# Minibinder variants against 4-hydroxybenzoyl-CoA thioesterase

The target is 4-hydroxybenzoyl-CoA thioesterase/acyl-CoA thioester hydrolase from Gammaproteobacteria.

Target sequence: MSEPFSIPIRVYIEDTDAGGIVYYVNYLKYMERARTELVRALGYDKPAMPQQGLLLVVHSAEVQYRRSAILDDQLRASASIGKLGRAAITFEQKIWRGDEIICEGVVKVACVDDASRKPCALPETIYQALKAASQ

Starting binder: MTNQERFQRLLDIVRRKVDDGGAEEFRRAYRRLPEPDPPTVARLRIEQDPNSPDIDDYVVTPSVEPDPKN

In silico complex, binder last:
């Protein structure tokens, strides 16, 4: 079956703290990039920008940190679709160093109307692409 | 608020709740993660605040738990 979508992440000096490891908040940034690139790969142009009056926001996330990463580590940030609803996507995400998972997360992203800030349905074309990718 | 500002706000809330909020156990556990195969993991739970009308308000719950794969 297919391997999960992923992107390469190089750890740069700006990602690390005084103790020499990646600051924990930056794993959330890596995961966000992976979600953005997955949705782009599915055909949604400029996925990080509000479009058609809609935006994708984090509803909730559970993140587990298992190992540290250091400057110049070559990581991969993966994203797959764990659950798909009409107004929300639950992503299953991992940060890999080689074959080792160093961080993982389950991130629920909700589709909201930009003006009203209320939940709304994902656009049909992206919803169908997500559905096809989740099978 | 732009999506960039919204995501940055989420990151700032997480940073404040963990670094400034007295999450000593999480921070200590996180600093030790280079050690081989500890039976614990550092965890963050992040969720939109159900008691706030602002969709950009979040509740952050840091914890340290046994490694569930064992």
């Amino acid at each position: 079956m297919s391997e999960p979508f992923s992107i390469p992440i190089r750890v740069y000096i700006e990602d690390t703290d005084a103790g020499g490891i990646v600051y924990y908040v930056n794993y959330l940034k890596y995961m966000e990039r992976a979600r953005t690139e997955l949705v782009r790969a599915l055909g949604y142009d400029k996925p990080a920008m509000p479009q058609q009056g809609l935006l994708l926001v984090v509803h909730s996330a559970e993140v587990q940190y298992r190992r540290s990463a250091i400057l110049d580590d070559q990581l991969r940030a993966s994203a797959s679709i764990g659950k798909l609803g009409r107004a929300a996507i639950t992503f299953e995400q991992k940060i890999w160093r080689g074959d080792e998972i160093i961080c993982e997360g389950v991130v629920k992203v909700a589709c909201v109307d930009d003006a009203s800030r209320k939940p709304c349905a994902l656009p049909e074309t992206i919803y169908q692409a997500l559905k096809a990718a989740s099978q | 608020m732009t999506n960039q500002e919204r995501f940055q706000r989420l990151l700032d809330i997480v940073r404040r709740k963990v670094d400034d909020g007295g999450a000593e156990e999480f921070r200590r556990a996180y600093r030790r993660l280079p050690e081989p195969d500890p039976p614990t993991v550092a965890r963050l739970r992040i969720e939109q605040d159900p008691n706030s009308p602002d969709i950009d308000d979040y509740v952050v719950t840091p914890s340290v738990e046994p490694d569930p794969k064992n």

All structures and binding outcomes here are computed, and none has been measured.

## Phe7 to Arg and Tyr30 to Gln

Changing the binder's Phe7 to Arg and Tyr30 to Gln is predicted to be harmless. In helix 1, Arg7 gives up packing against target Lys29 and forms a salt bridge with Glu32, though near the like charge of Lys46. In helix 2, Gln30 keeps the hydrogen bond to the target's Val22 backbone, trades the one at Tyr24 for one at Ser68, and loses Ile21. Gains and losses may cancel, and the starting design remains the parent.

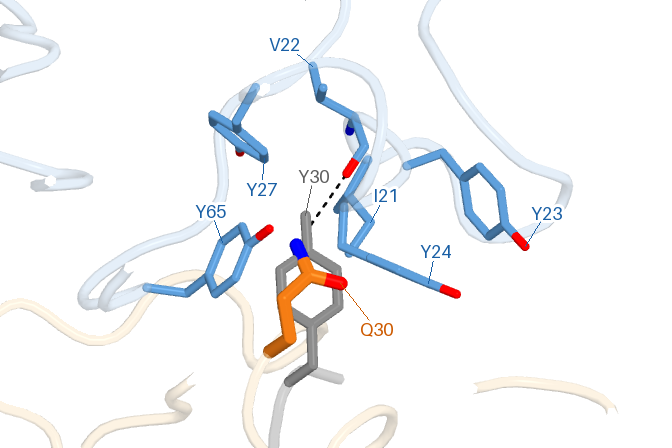
Tyr30 to Gln near target Ile21, Val22, Tyr24 and Tyr65, with the old side chain gray, the new one orange and target residues blue. Only one of the repeated predictions is pictured each time, with dashes for its possible hydrogen bonds; the text counts only contacts that most of the models share.

## Arg43 to Glu and Ile46 to Met

With Arg43 to Glu and Ile46 to Met, both in strand 1, predicted affinity falls steeply. No reliable complex emerges. In the parent, Arg43 forms a salt bridge with target Glu62, and Ile46 pairs its backbone with target Ala61. Repulsion between glutamates is plausible, but the methionine may share the blame.

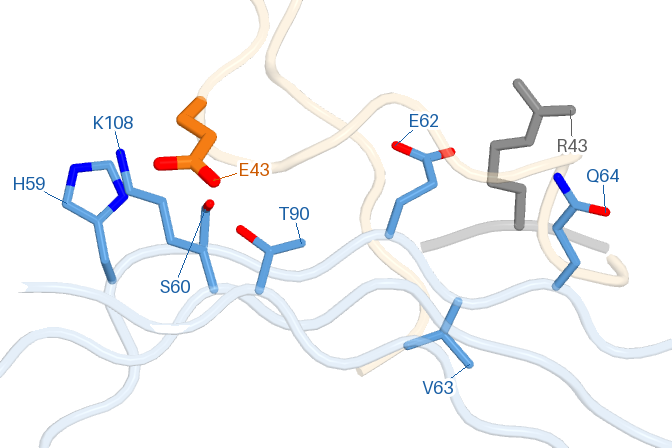
Arg43 to Glu, overlaid on the parent's pose beside target Glu62 and Gln64.

## Tyr58 to Arg

Tyr58 to Arg is expected to give a far weaker binder. This strand 2 tyrosine lies against target Val58 and hydrogen-bonds to its backbone, whereas the mutant cannot be placed with confidence. A flexible, charged chain probably substitutes poorly for a ring that covers a nonpolar residue while positioning a hydroxyl.

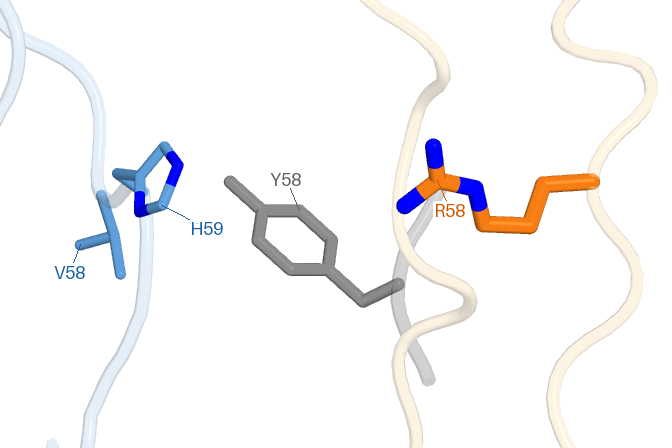
Tyr58 to Arg, superimposed on the parent's pose near target Val58 and His59.

## Leu44 to Tyr and Ile55 to Gln

Computed binding goes down sharply with Leu44 to Tyr and Ile55 to Gln. Leu44, in strand 1, sits against target Tyr24 and Tyr65. Its larger replacement also packs against Leu28 and Val63, but binder Val14, Asp19 and Tyr30 each lose a contact on this patch, suggesting crowding. In the loop, Gln55 only grazes target Arg117, where isoleucine rests in the parent.

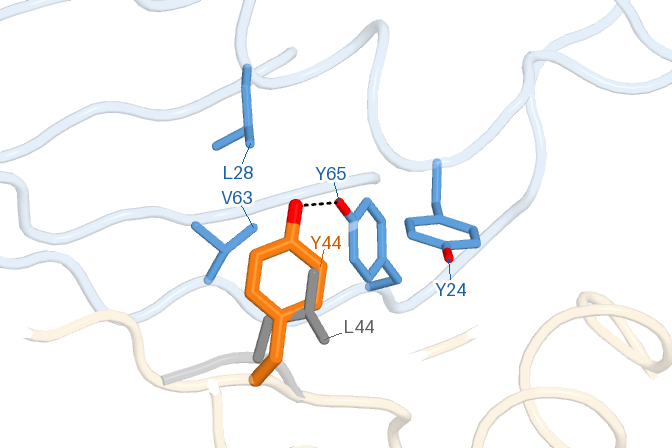
Leu44 to Tyr among target Tyr24, Leu28, Val63 and Tyr65.

## Tyr58 to Thr

Tyr58 to Thr is predicted to be very harmful, and leaves no trustworthy pose. Threonine offers a hydroxyl but is probably too short to reproduce the hydrogen bond and packing at target Val58. Together with arginine, it suggests that this position needs tyrosine's combination of reach and shape.

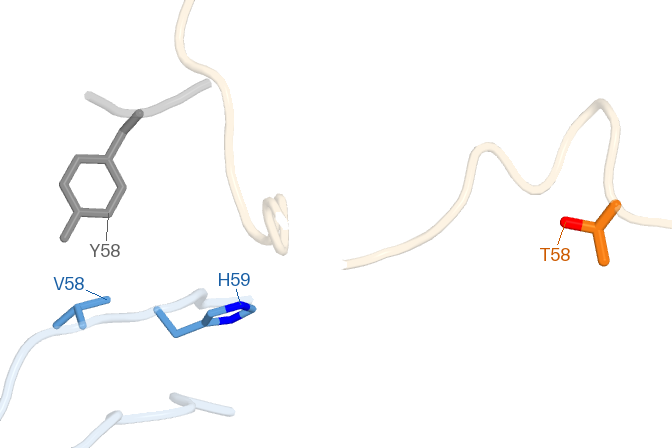
Tyr58 to Thr, placed on the parent's pose beside target Val58 and His59.

## Phe7 to Val and Leu10 to Tyr

Predicted affinity holds steady with Phe7 to Val and Leu10 to Tyr. Val7 keeps contact with target Glu32 but loses Lys29, while Tyr10, a helical turn away, touches target Leu28 as well as Val58. The larger residue may compensate for the smaller. Neither is kept.

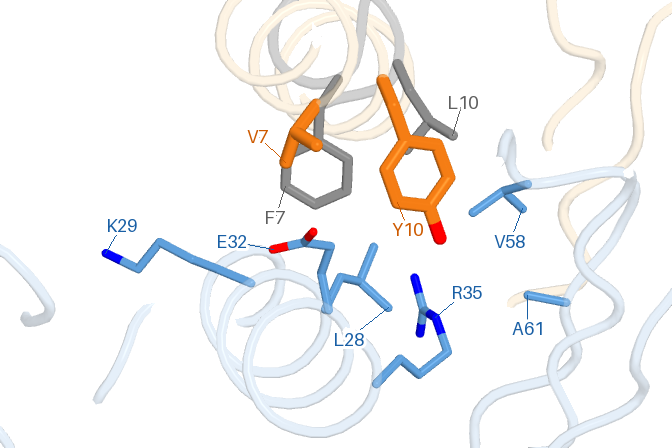
Phe7 to Val and Leu10 to Tyr facing target Leu28, Lys29, Glu32 and Val58.

## Val14 to Asn and Asp19 to Trp

The candidate with Val14 to Asn and Asp19 to Trp is expected to be a much weaker binder. In the parent's helix 1, Val14 covers target Leu28, and Asp19 hydrogen-bonds to target Tyr23 and Tyr24. Asn14 takes over those bonds but leaves Leu28, while Trp19 merely leans on Tyr24, which binder Val18 no longer touches. Relocating the polar group apparently costs useful hydrophobic packing.

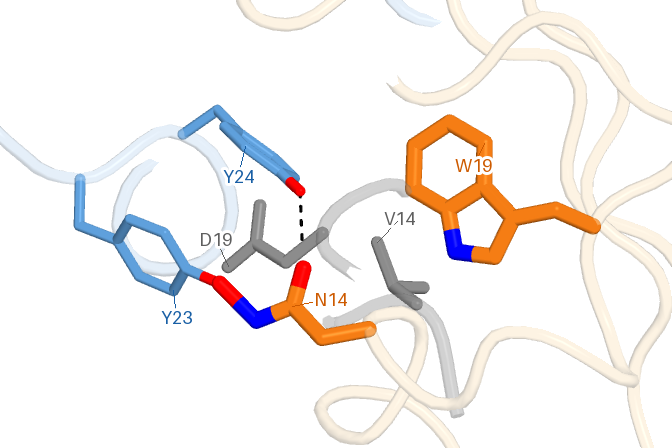
Val14 to Asn and Asp19 to Trp near target Tyr23 and Tyr24, with the parent overlaid on the new pose.

## Gln48 to Ser

Gln48 to Ser leaves computed binding about level. Both residues touch target His59 and pair with its backbone, so this end of strand 1 seems not to need glutamine's amide. The parent is unchanged.

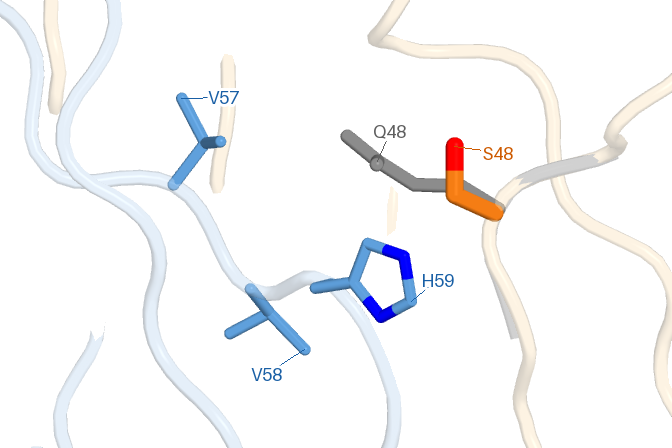
Gln48 to Ser alongside target Val57, Val58 and His59.

## Asn3 to Tyr and Ala42 to Lys

Together, Asn3 to Tyr and Ala42 to Lys are predicted to be harmful. Early in helix 1, Tyr3 exchanges a hydrogen bond to the target's Ala48 backbone for one to Glu32. Lys42 keeps its strand pairing with target Tyr65 but loses alanine's packing there. The pose shifts, and binder Asp19 lets go of target Tyr24. Either mutation could be responsible.

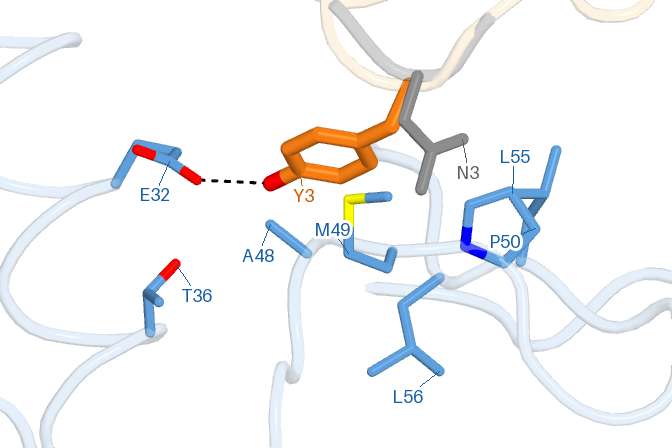
Asn3 to Tyr near target Glu32, Ala48 and Pro50.

## Arg43 to Ile

With Arg43 to Ile, predicted affinity rises, and this candidate becomes the parent. Ile43 still lies across target Glu62 and Gln64, without the salt bridge. Binder Val41 gains contact with target Gln64, and binder Lys69 pairs with target Glu104. A beta-branched residue favors strand geometry and may steady the pairing, while the binder's Arg45 remains available to balance Glu62.

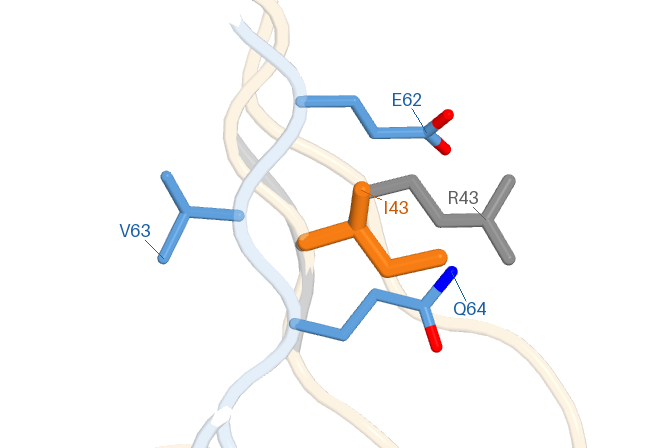
Arg43 to Ile across from target Glu62, Val63 and Gln64.

## Ile55 to Arg

Ile55 to Arg is predicted to be harmless, and is not carried forward. Instead of resting on target Arg117, the new side chain hydrogen-bonds to its backbone and reaches Pro119. This looks like an even exchange for the loop.

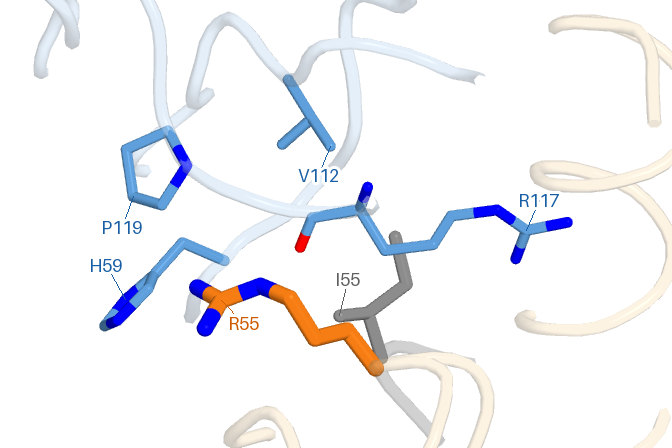
Ile55 to Arg near target Arg117 and Pro119.

## Phe26 to Ala and Ala42 to Glu

Phe26 to Ala with Ala42 to Glu sends computed binding far down. Removing the helix 2 ring abolishes its packing against target Tyr24 and Tyr65, and Glu42 retains only the backbone bond to Tyr65. Helix 1 contacts also rearrange. Both mutations uncover the same aromatic patch, which probably explains the size of the loss.

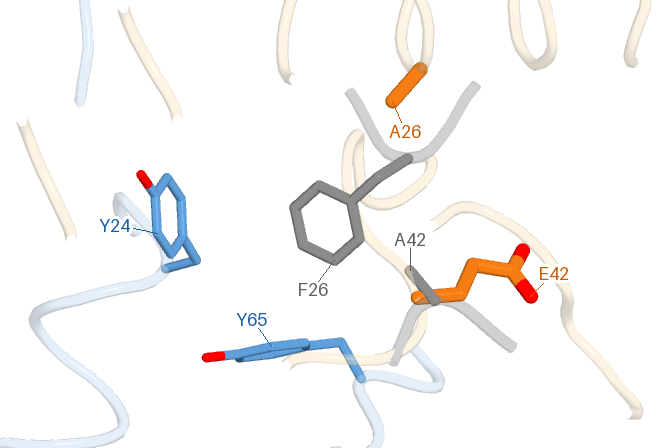
Phe26 to Ala and Ala42 to Glu around target Tyr24 and Tyr65.

## Ile46 to Leu

Ile46 to Leu makes no clear difference to predicted affinity. Leucine preserves the backbone bond to target Ala61 and adds packing there and at Ser60, but binder Leu44 loses target Tyr65. Contact seems simply redistributed along the strand, and isoleucine stays.

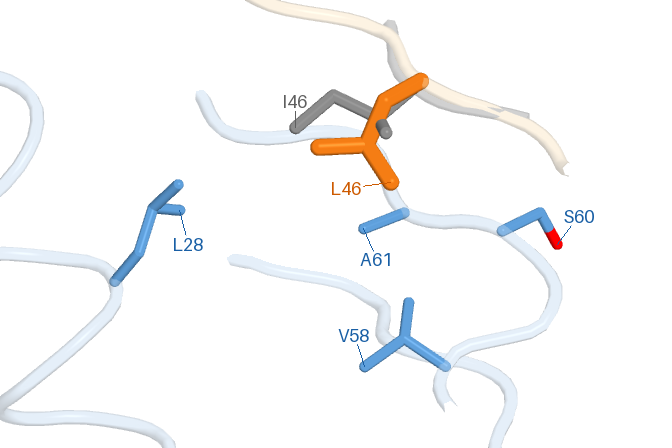
Ile46 to Leu beside target Ser60 and Ala61.

## Asn3 to Tyr and Arg27 to Leu

Asn3 to Tyr combined with Arg27 to Leu is predicted to be helpful, and both enter the parent. Tyr3 again hydrogen-bonds to target Glu32 and lies against Ala48. In helix 2, Leu27 reaches target Tyr24, whereas arginine has no lasting contact. The added packing may outweigh a lost salt bridge between binder Arg31 and target Asp17, although neither mutation is tested alone.

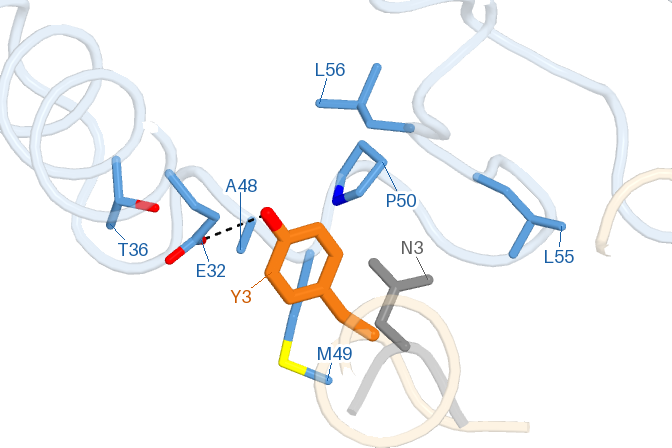
Asn3 to Tyr with target Glu32, Thr36, Ala48 and Pro50.

## Glu47 to Leu

Predicted affinity falls a long way with Glu47 to Leu, and no dependable pose remains. Glu47, in strand 1, only brushes target His59 and Ser60, so its contacts do not explain the result.

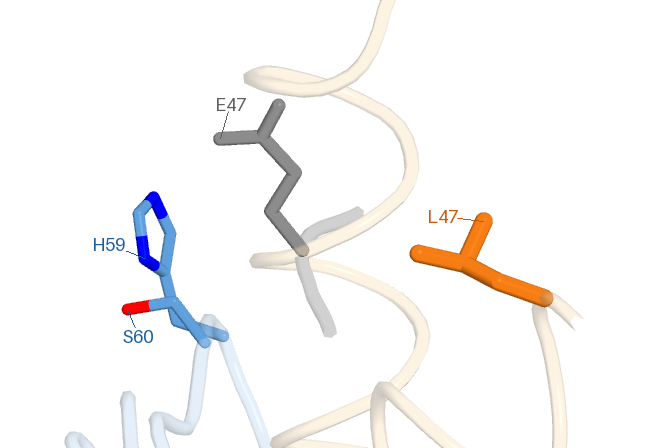
Glu47 to Leu, overlaid on the parent's pose near target His59 and Ser60.

## Leu11 to Phe and Asp19 to Glu

Leu11 to Phe plus Asp19 to Glu is expected to make a weaker binder. Phe11 meets the same target residues as leucine: Val25, Leu28 and Lys29. Glu19 keeps the hydrogen bonds to target Tyr23 and Tyr24 but loses the packing, and binder Leu27 also leaves Tyr24. Either enlarged side chain may disturb the fit of helix 1.

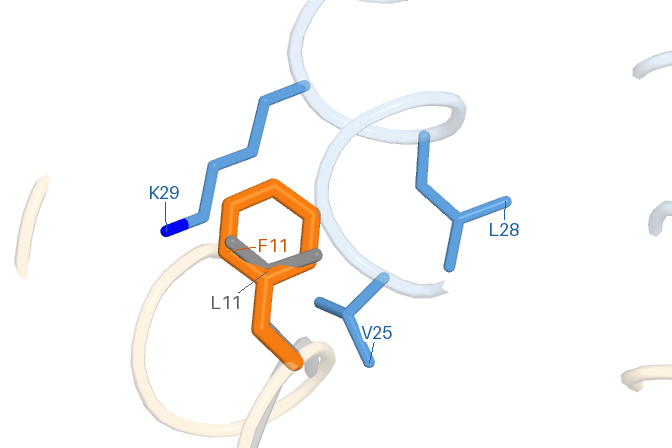
Leu11 to Phe against target Val25, Leu28 and Lys29.

## Asp19 to Asn and Arg45 to Met

Computed binding goes down with Asp19 to Asn and Arg45 to Met. Asn19 still hydrogen-bonds to target Tyr23 and Tyr24 but no longer nestles against them, and Met45 touches target Glu62 without a salt bridge. Either missing charge could matter, since a carboxylate generally accepts stronger hydrogen bonds than an amide does.

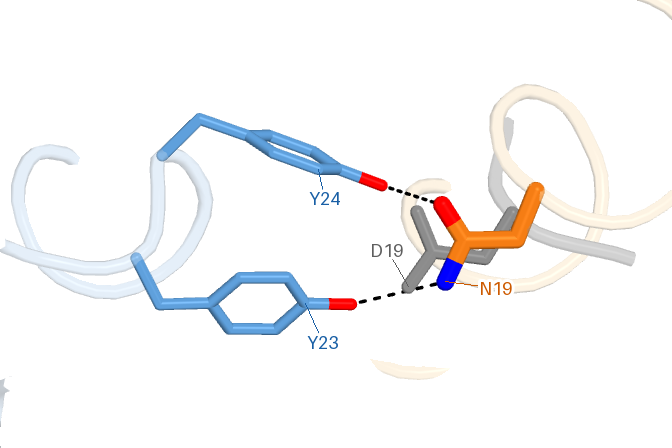
Asp19 to Asn facing target Tyr23 and Tyr24.

## Gln48 to Val

Gln48 to Val is predicted to be harmful. The backbone bond and packing at target His59 both persist, and scattered changes elsewhere offer no clear cause. Since serine is tolerated in an earlier parent, this position may prefer a polar side chain or one without a beta branch.

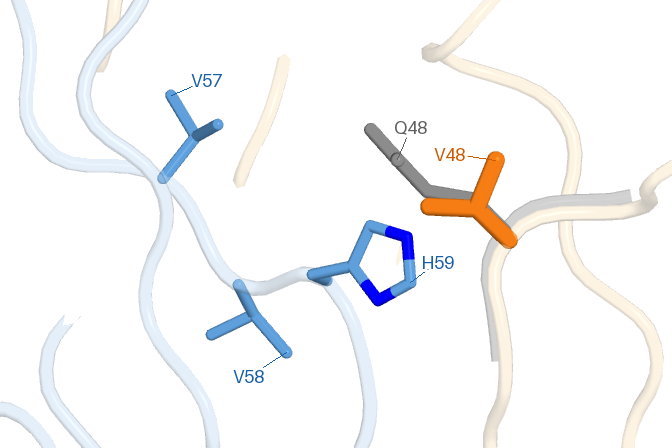
Gln48 to Val alongside target Val57, Val58 and His59.

## Pro34 to Ala

With Pro34 to Ala, computed binding goes up, and the mutation is kept. At the end of helix 2, alanine gives up proline's contact with target Arg67 and makes little of its own. However, binder Leu33 gains a backbone hydrogen bond with target Ser68, and Arg67 acquires packing from binder Pro38 and a salt bridge from binder Asp67. Removing the proline ring probably lets the neighboring backbone settle against this target loop.

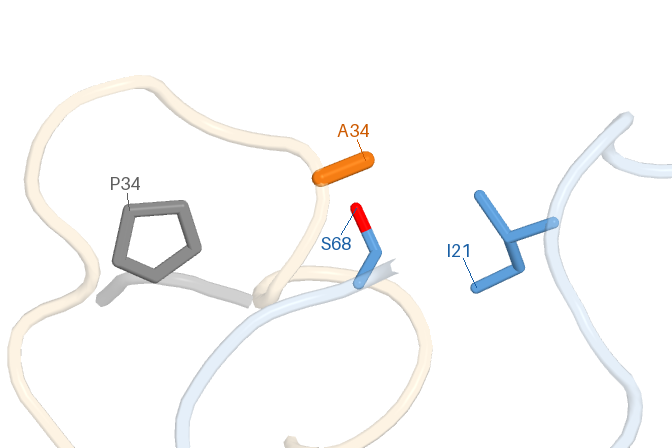
Pro34 to Ala near target Ile21 and Ser68, with the parent overlaid on the new pose.

## The resulting design and what the target wants

The best design carries Asn3 to Tyr, Arg27 to Leu, Pro34 to Ala and Arg43 to Ile. It is expected to be a far stronger binder than the start, and its interface is confidently modelled.

Final binder: MTYQERFQRLLDIVRRKVDDGGAEEFLRAYRRLAEPDPPTVAILRIEQDPNSPDIDDYVVTPSVEPDPKN

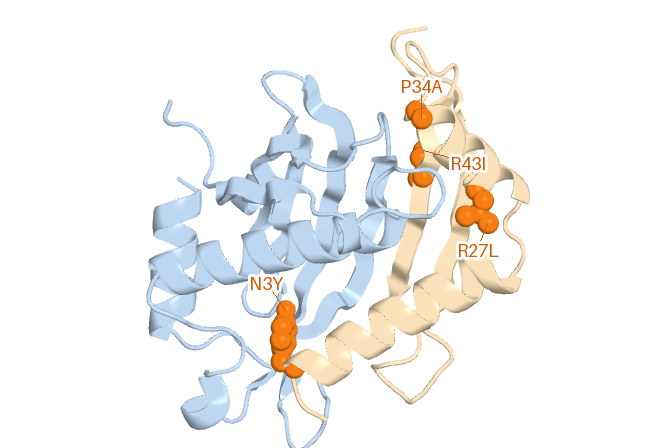
The final complex, with the target pale blue, the binder pale orange and side chains that differ from the start as orange spheres.

The predictions favor a binder strand whose residues 42, 44, 46 and 48 pair with the backbone of target Tyr65, Val63, Ala61 and His59. Along it, they support a small Ala42, beta-branched Ile43, medium aliphatic residues at 44 and 46, positive Arg45 and a polar residue at 48. Binder Tyr58 supplies a ring and a hydrogen bond at target Val58.

On the helices, they favor binder Phe26 and Tyr30 over target Tyr24 and Tyr65, aliphatic Leu11 and Val14 against target Leu28, and a short acidic Asp19 at target Tyr23 and Tyr24. Binder Tyr3 and Leu27 help as a pair, and alanine suits position 34 better than proline. Many of these preferences rest on paired mutations and remain tentative.

Binder positions 7, 10, 30 and 55 tolerate some substitution. The changes to avoid are replacing Tyr58 with arginine or threonine, placing leucine at 47 or valine at 48 and, less certainly, setting an acid opposite target Glu62 or either crowding or uncovering the target's Tyr24 and Tyr65.